# Mutations in a nanobody against PTS galactitol transporter subunit IIB

The target is subunit IIB of a PTS galactitol transporter from Chloroflexota, and the sequence used may be one domain of it. The site spans helices, adjoining strands and loops, and mixes nonpolar with charged side chains.

Target sequence: MYKVKIIVVCGSGVAMAMHAAFKLREALEKEKLYVHIDGTGNNELASRIGSYDMVVSNAQVTVKTDKPVFSAIPLITGVGEKELLAQIVAKVKEIQEAKNGAK

Starting binder, a 120-residue nanobody: QVQLQESGGGLVQAGGSLRLSCAASGRGFIPPVMAWFRQTPGKEREFVAAIRMRRGSTLYADSVKGRLTISRGNAKNTVSLQMNVLKPDDTAVYYCAAVARVGGRNHEYWGQGTQVTVSS

Co-folded model of the target and the binder:
Amino acid sequence: MYKVKIIVVCGSGVAMAMHAAFKLREALEKEKLYVHIDGTGNNELASRIGSYDMVVSNAQVTVKTDKPVFSAIPLITGVGEKELLAQIVAKVKEIQEAKNGAK
Amino acid sequence: QVQLQESGGGLVQAGGSLRLSCAASGRGFIPPVMAWFRQTPGKEREFVAAIRMRRGSTLYADSVKGRLTISRGNAKNTVSLQMNVLKPDDTAVYYCAAVARVGGRNHEYWGQGTQVTVSS
């Protein structure tokens, strides 16, 4: 089974971005979705994004990409958190199905 | 009011090891997350590792996986960073950071940094 790879971008508020990353992993595990989550700085994203399926960021992502990009802010503030998590769960399932089905 | 103090930095030969520590202090301070960042001159701070203090779960930058290990320290509200197989590229000022809830809001706190220098 393909493990979806998520990169978390730390802009300003970087410790809060990691707090959001922990909340994200816990929510996905409740849905029995086991993923790879790595952290990166904003300046490293361009060189690393090719190895990942999805971006979650507490900063504006300026890298041009066709990969899904989600804001970490709802995970930090709690406002819109459930909606964001539902969107991310759905996207993880979609990517996983596409990768498994391509075989 | 909340203070973070890093320690354990220094000069080490390539291939060597070093252990950094960070202690968080302050009235009512219980950080849910503590982290290490590093910065070289002319560059932005980059993420190294983070730990959720109550559960102990960790996250690492891809560049340090397998060489650097964040863990909770023996003392309350402390973390350490075990650094093995050090390379000259690991030379940086290492900063400790914490998230703490103050006045009903999450706040981010930073230490002053500790220098790590890896010579060839």

All structures and rankings here are computer predictions, not laboratory measurements. Numbering is sequential along each chain and follows no antibody scheme. Mutations are always in the binder, and each round is built on and compared with the best design so far.

## Round 1: R55F, T58D, L59F

In the binder's CDR2, Arg55 grazes target Glu26, Thr58 makes a backbone hydrogen bond to target Arg25, and Leu59 rests against target Phe22, Arg25 and Ile37. The variant ranks far worse. It has no reliable predicted pose; an aromatic ring at 59 may be too bulky, but the three effects cannot be separated.

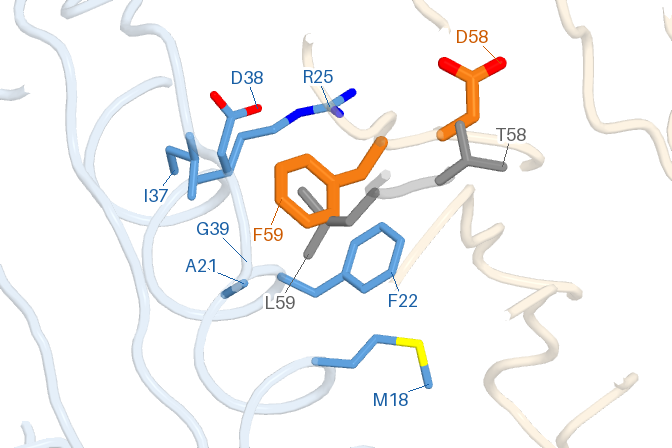
L59F and T58D near target Phe22, Arg25 and Ile37, with old side chains gray, new ones orange and target residues blue. The close-ups each come from a single predicted structure, whose polar contacts are dashed; a bond that most other predictions lack is treated as absent in the text.

## Round 2: R52G, A97L, A98F

Arg52 in CDR2 lies against target Phe22 and forms a salt bridge with target Glu26, while CDR3's Ala97 and Ala98 skim target Ala15. This combination ranks worse and cannot be placed with confidence. Glycine removes the side chain behind both Arg52 contacts, which plausibly contributes.

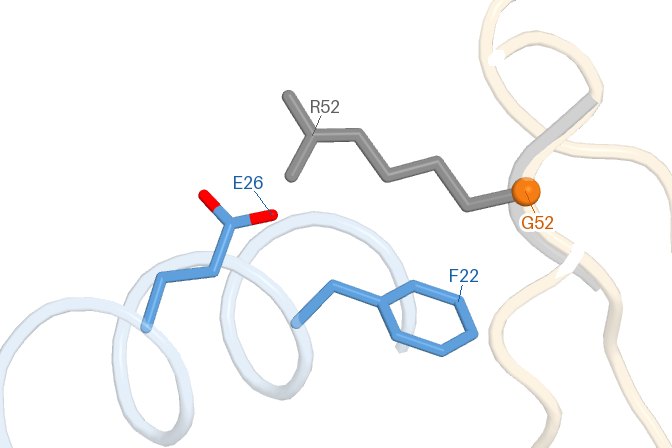
R52G laid onto the earlier design's pose, beside target Phe22 and Glu26.

## Round 3: A50L, S57W, L59H

Within CDR2, Ala50 contacts target Met18 and Phe22, Ser57 lightly touches target Phe22 and Arg25, and Leu59 meets that pair and target Ile37. The result ranks far worse, with an uncertain pose. Three larger side chains may overcrowd the face of the target helix.

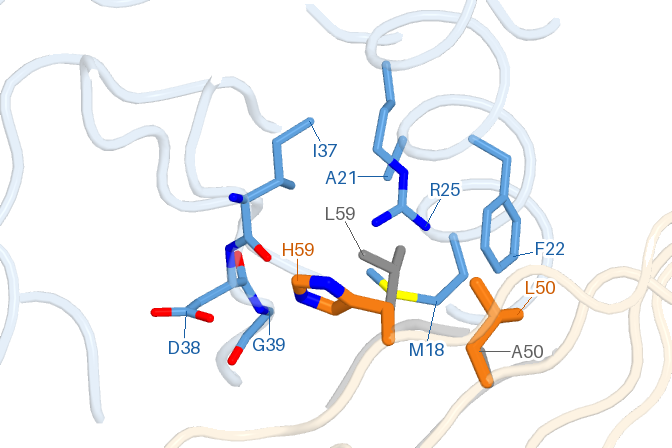
L59H and A50L laid onto the earlier pose, near target Met18, Phe22 and Ile37.

## Round 4: V33T, I51F, N106I, E108G

Val33 in CDR1 contacts target His19 and Phe22. Ile51 in CDR2 grazes target Phe22, and Asn106 in CDR3 grazes target Met16 and Ile76. Glu108, also in CDR3, hydrogen-bonds to the backbone of target Val14 and Ala15.

Together the mutations rank far worse, and no dependable pose emerges. A carboxylate suits the exposed backbone amides at the start of a helix, so losing Glu108 is a possible cause.

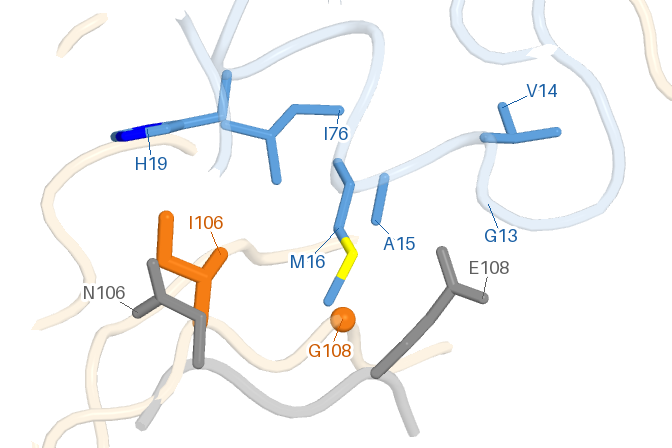
E108G and N106I with target Val14, Ala15, Met16 and Ile76.

## Round 5: R52F, R55L, T58G, N106D

Binder Arg52 pairs with target Glu26, and the Thr58 backbone bonds to target Arg25. Binder Arg55 and Asn106 make only marginal contacts. This design ranks far worse, and its placement is unresolved. Removing two arginines near target Glu26 may cost favorable electrostatics.

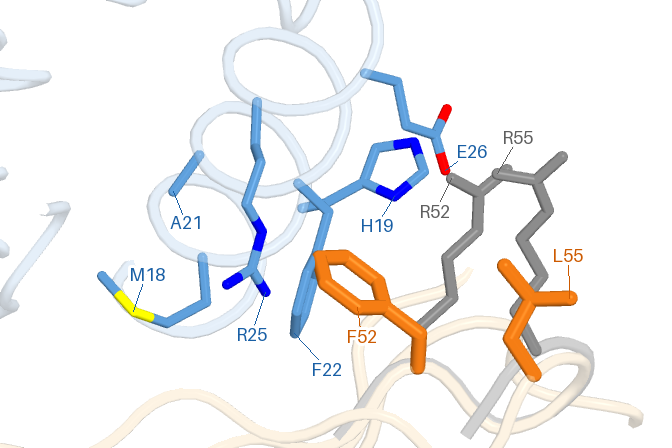
R52F and R55L laid onto the earlier pose, near target Phe22, Arg25 and Glu26.

## Round 6: L59E

Binder Leu59, which sits against target Phe22, Arg25 and Ile37, changes alone. Glutamate ranks far worse and yields no trustworthy pose. A charge is probably costly to bury in this largely nonpolar patch, especially with target Asp38 nearby.

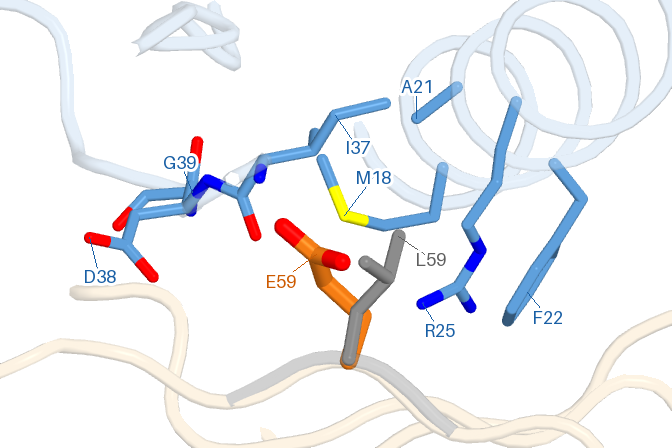
L59E laid onto the earlier pose, among target Phe22, Arg25, Ile37 and Asp38.

## Round 7: G28D, P31I, V33T, S57D

CDR1's Gly28 and Pro31 have no consistent target contact. Binder Val33 lies against target His19 and Phe22, and Ser57 just reaches target Phe22 and Arg25. The variant ranks better than the starting design, and all four mutations carry forward.

Thr33 hydrogen-bonds to target His19, Asp57 forms a salt bridge with target Arg25, and both contact target Phe22. Binder Glu108 adds a bond to the backbone of target Met16, while Asp28 and Ile31 stay off the interface. The new polar pairings may explain the gain, although no mutation is isolated.

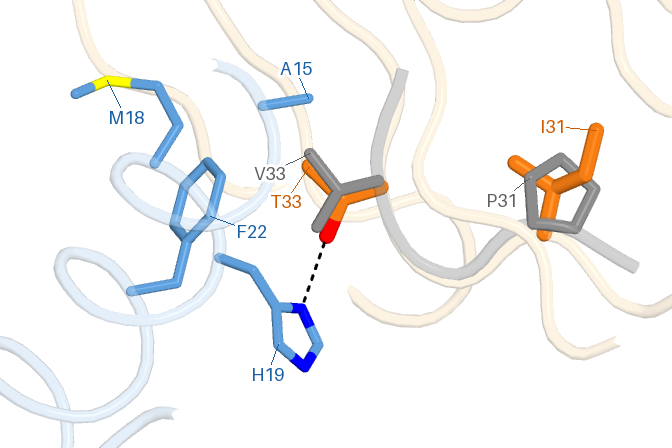
V33T and P31I with target Met18, His19 and Phe22.

## Round 8: P32M, L59M, E108I

Pro32 in CDR1 contacts target His19, Leu59 occupies the patch by target Phe22, and Glu108 bonds to the target backbone from Val14 to Met16. These mutations rank worse.

Met32 only brushes target His19, and Met59 reaches target Met18 and Ala21 but leaves Ile37. Ile108 touches target Met16 but cannot accept the backbone hydrogen bonds, a likely part of the decline.

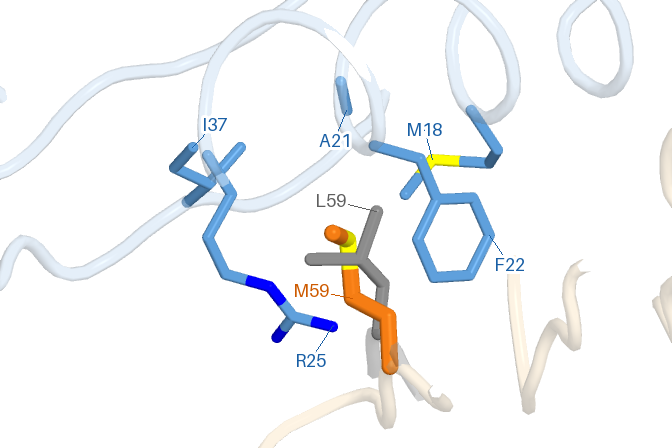
L59M among target Met18, Ala21, Phe22, Arg25 and Ile37.

## Round 9: T33L, D57E, N106Y

Binder Thr33 bonds to target His19, Asp57 pairs with target Arg25, and Asn106 rests on target Met16. The set ranks far worse, leaving the pose in doubt. Every replacement is larger, so crowding is one possibility.

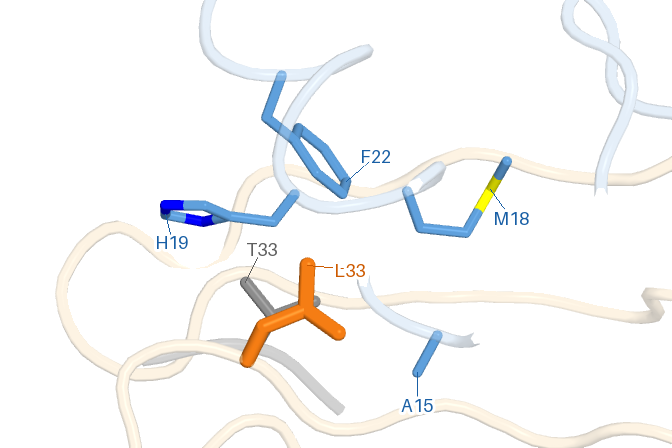
T33L beside target Met18, His19 and Phe22.

## Round 10: R55Y, L59F, E108D

Binder Arg55 skims target Glu26, Leu59 contacts target Phe22, Arg25 and Ile37, and Glu108 caps the start of the target helix. The design ranks far worse and lacks a reliable pose. Aspartate may be too short to keep the capping bonds, and Phe59, shared with round 1, may fit poorly.

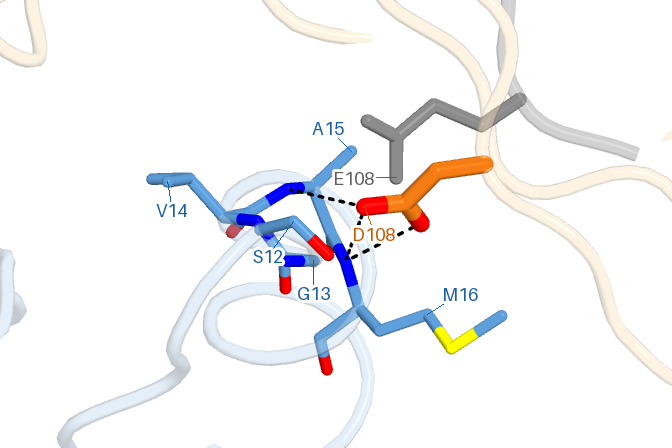
E108D near target Gly13, Val14, Ala15 and Met16.

## Round 11: P32G, A98I, N106W

Binder Pro32 contacts target His19, Asn106 contacts target Met16, and Ala98 has no stable partner. The ranking is essentially unchanged, and the mutations are not kept. Trp106 reaches target Met16 and His19, Gly32 nearly loses the latter, and Ile98 makes no lasting contact. The gain and loss may offset each other.

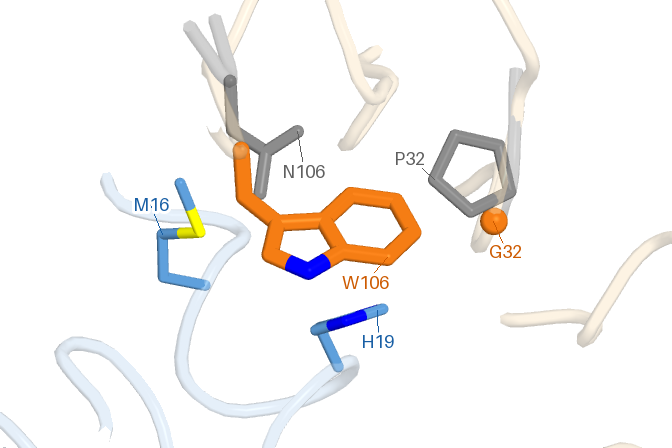
N106W and P32G beside target Met16 and His19.

## Round 12: T33R, A97V, N106D

Binder Thr33 sits against target His19 and Phe22, Ala97 grazes target Ala15, and Asn106 contacts target Met16. This variant ranks far worse, with no clear placement on the target. Arginine may be too long for position 33, though the other mutations could also contribute.

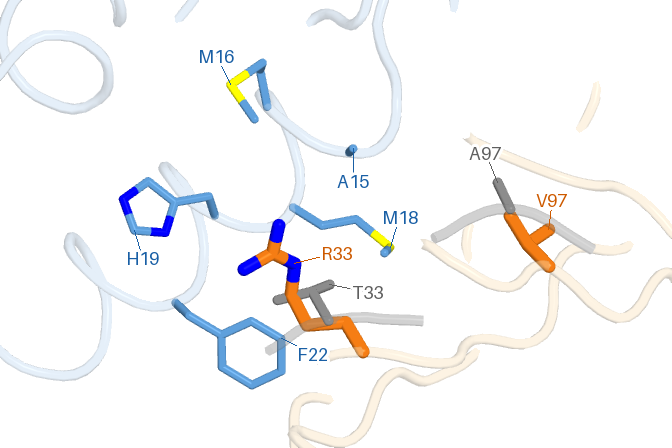
T33R and A97V near target Ala15, His19 and Phe22.

## Round 13: L59V

Binder Leu59, in contact with target Phe22, Arg25 and Ile37, is shortened by one carbon. Valine ranks far better and joins the best design so far.

Val59 keeps target Phe22 and Ile37, leaves Arg25, and gains Met18 and Asp38. A compact, beta-branched side chain probably fits better between the target's helix and strand. The gain comes even though binder Phe37 loses target Val14 and binder Arg52 now lies near the like charge of target Arg25.

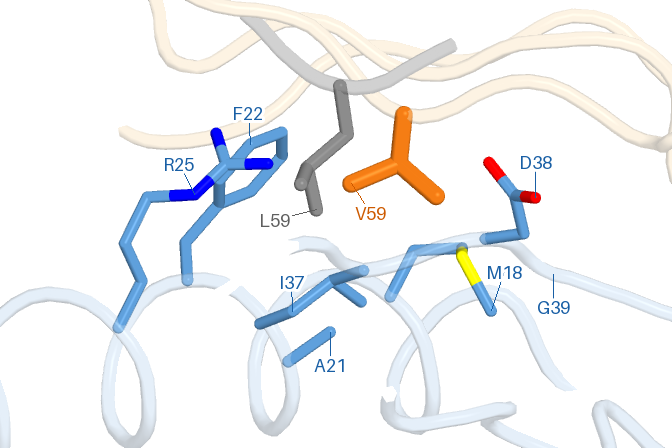
L59V among target Met18, Phe22, Ile37 and Asp38.

## Round 14: R54T, V59I, A97D

Arg54 in CDR2 forms a salt bridge with target Glu26, Val59 lies between the target's helix and strand, and Ala97 just reaches target Ala15. The combination ranks better, and all three mutations are kept.

Thr54 gives up the salt bridge, Ile59 adds target Ala21, and Asp97 hydrogen-bonds to the backbone of target Ala15. Nearby contacts shift too: binder Phe37 trades target Cys10 and Ala15 for Val14, and Thr33 gains target Met18. Fuller packing at 59 and a second carboxylate at the helix start may together outweigh the lost bridge.

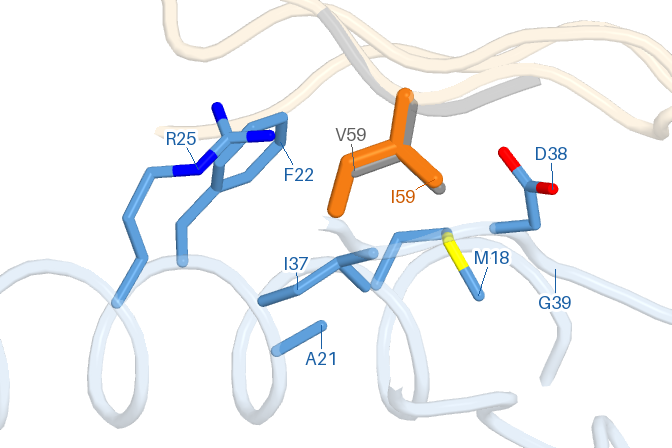
V59I among target Met18, Ala21, Phe22 and Ile37.

## Round 15: T33V

Binder Thr33, which contacts target Met18, His19 and Phe22 and hydrogen-bonds to the histidine, reverts to valine. The two designs rank about the same, and threonine stays. Val33 keeps target His19 and Phe22 but loses Met18 and the hydrogen bond. In this background, side-chain size seems to matter more than that bond.

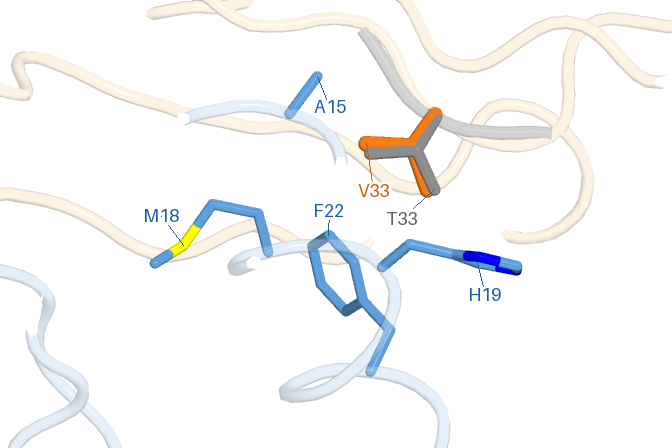
T33V beside target Met18, His19 and Phe22.

## Round 16: D57M

Binder Asp57 rests on target Phe22 and pairs with target Arg25. Methionine ranks worse, so aspartate is retained.

Met57 touches target Phe22, Arg25 and Glu26 but cannot form a salt bridge. Binder Arg52 gains a bond to target His19, while framework Tyr60 loses its backbone bond with target Gly39 and Asp62 its bridge to target Arg48. Charge pairing appears more useful at 57 than broader packing.

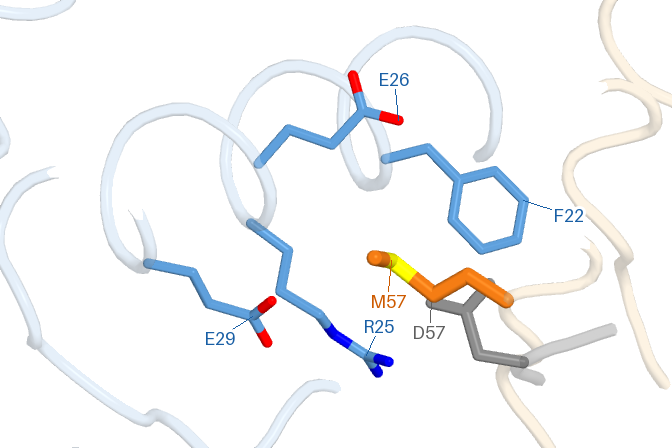
D57M near target Phe22, Arg25 and Glu26.

## Final design: G28D, P31I, V33T, R54T, S57D, L59I, A97D

The best design overall comes from round 14. It ranks far better than the start, and its interface is predicted with confidence.

Final sequence: QVQLQESGGGLVQAGGSLRLSCAASGRDFIIPTMAWFRQTPGKEREFVAAIRMTRGDTIYADSVKGRLTISRGNAKNTVSLQMNVLKPDDTAVYYCDAVARVGGRNHEYWGQGTQVTVSS

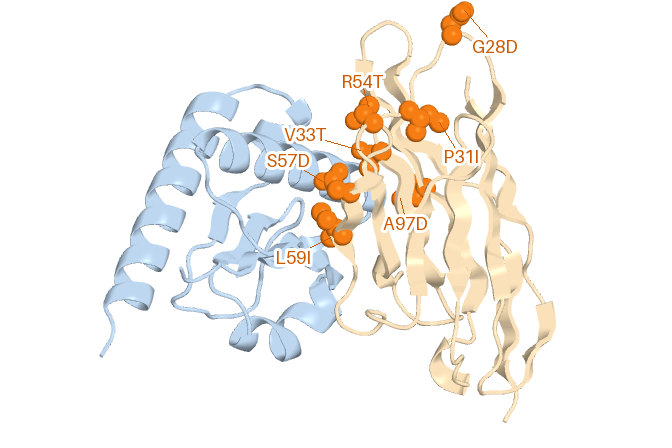
The final complex, with the target pale blue, the binder pale orange and side chains that differ from the start as orange spheres.

## What the target wants from a binder

The predictions favor nonpolar cover over target Met18, Phe22 and Ile37, supplied by binder Phe47, Ala50 and position 59. The clearest preference is for a beta-branched hydrophobic residue at 59, valine or isoleucine. Position 33 suits a small side chain, threonine or valine.

Around this core, they favor complementary polar groups: binder Asp57 facing target Arg25, Arg52 facing target Glu26, and Glu108 and Asp97 meeting the target backbone around Ala15. Of these, only Asp57 is tested alone.

The predictions argue against glutamate at 59 and methionine at 57. Less certainly, because the mutations come in groups, they also disfavor rings at 59, large residues at 33 or 50, and replacing Arg52 or Glu108.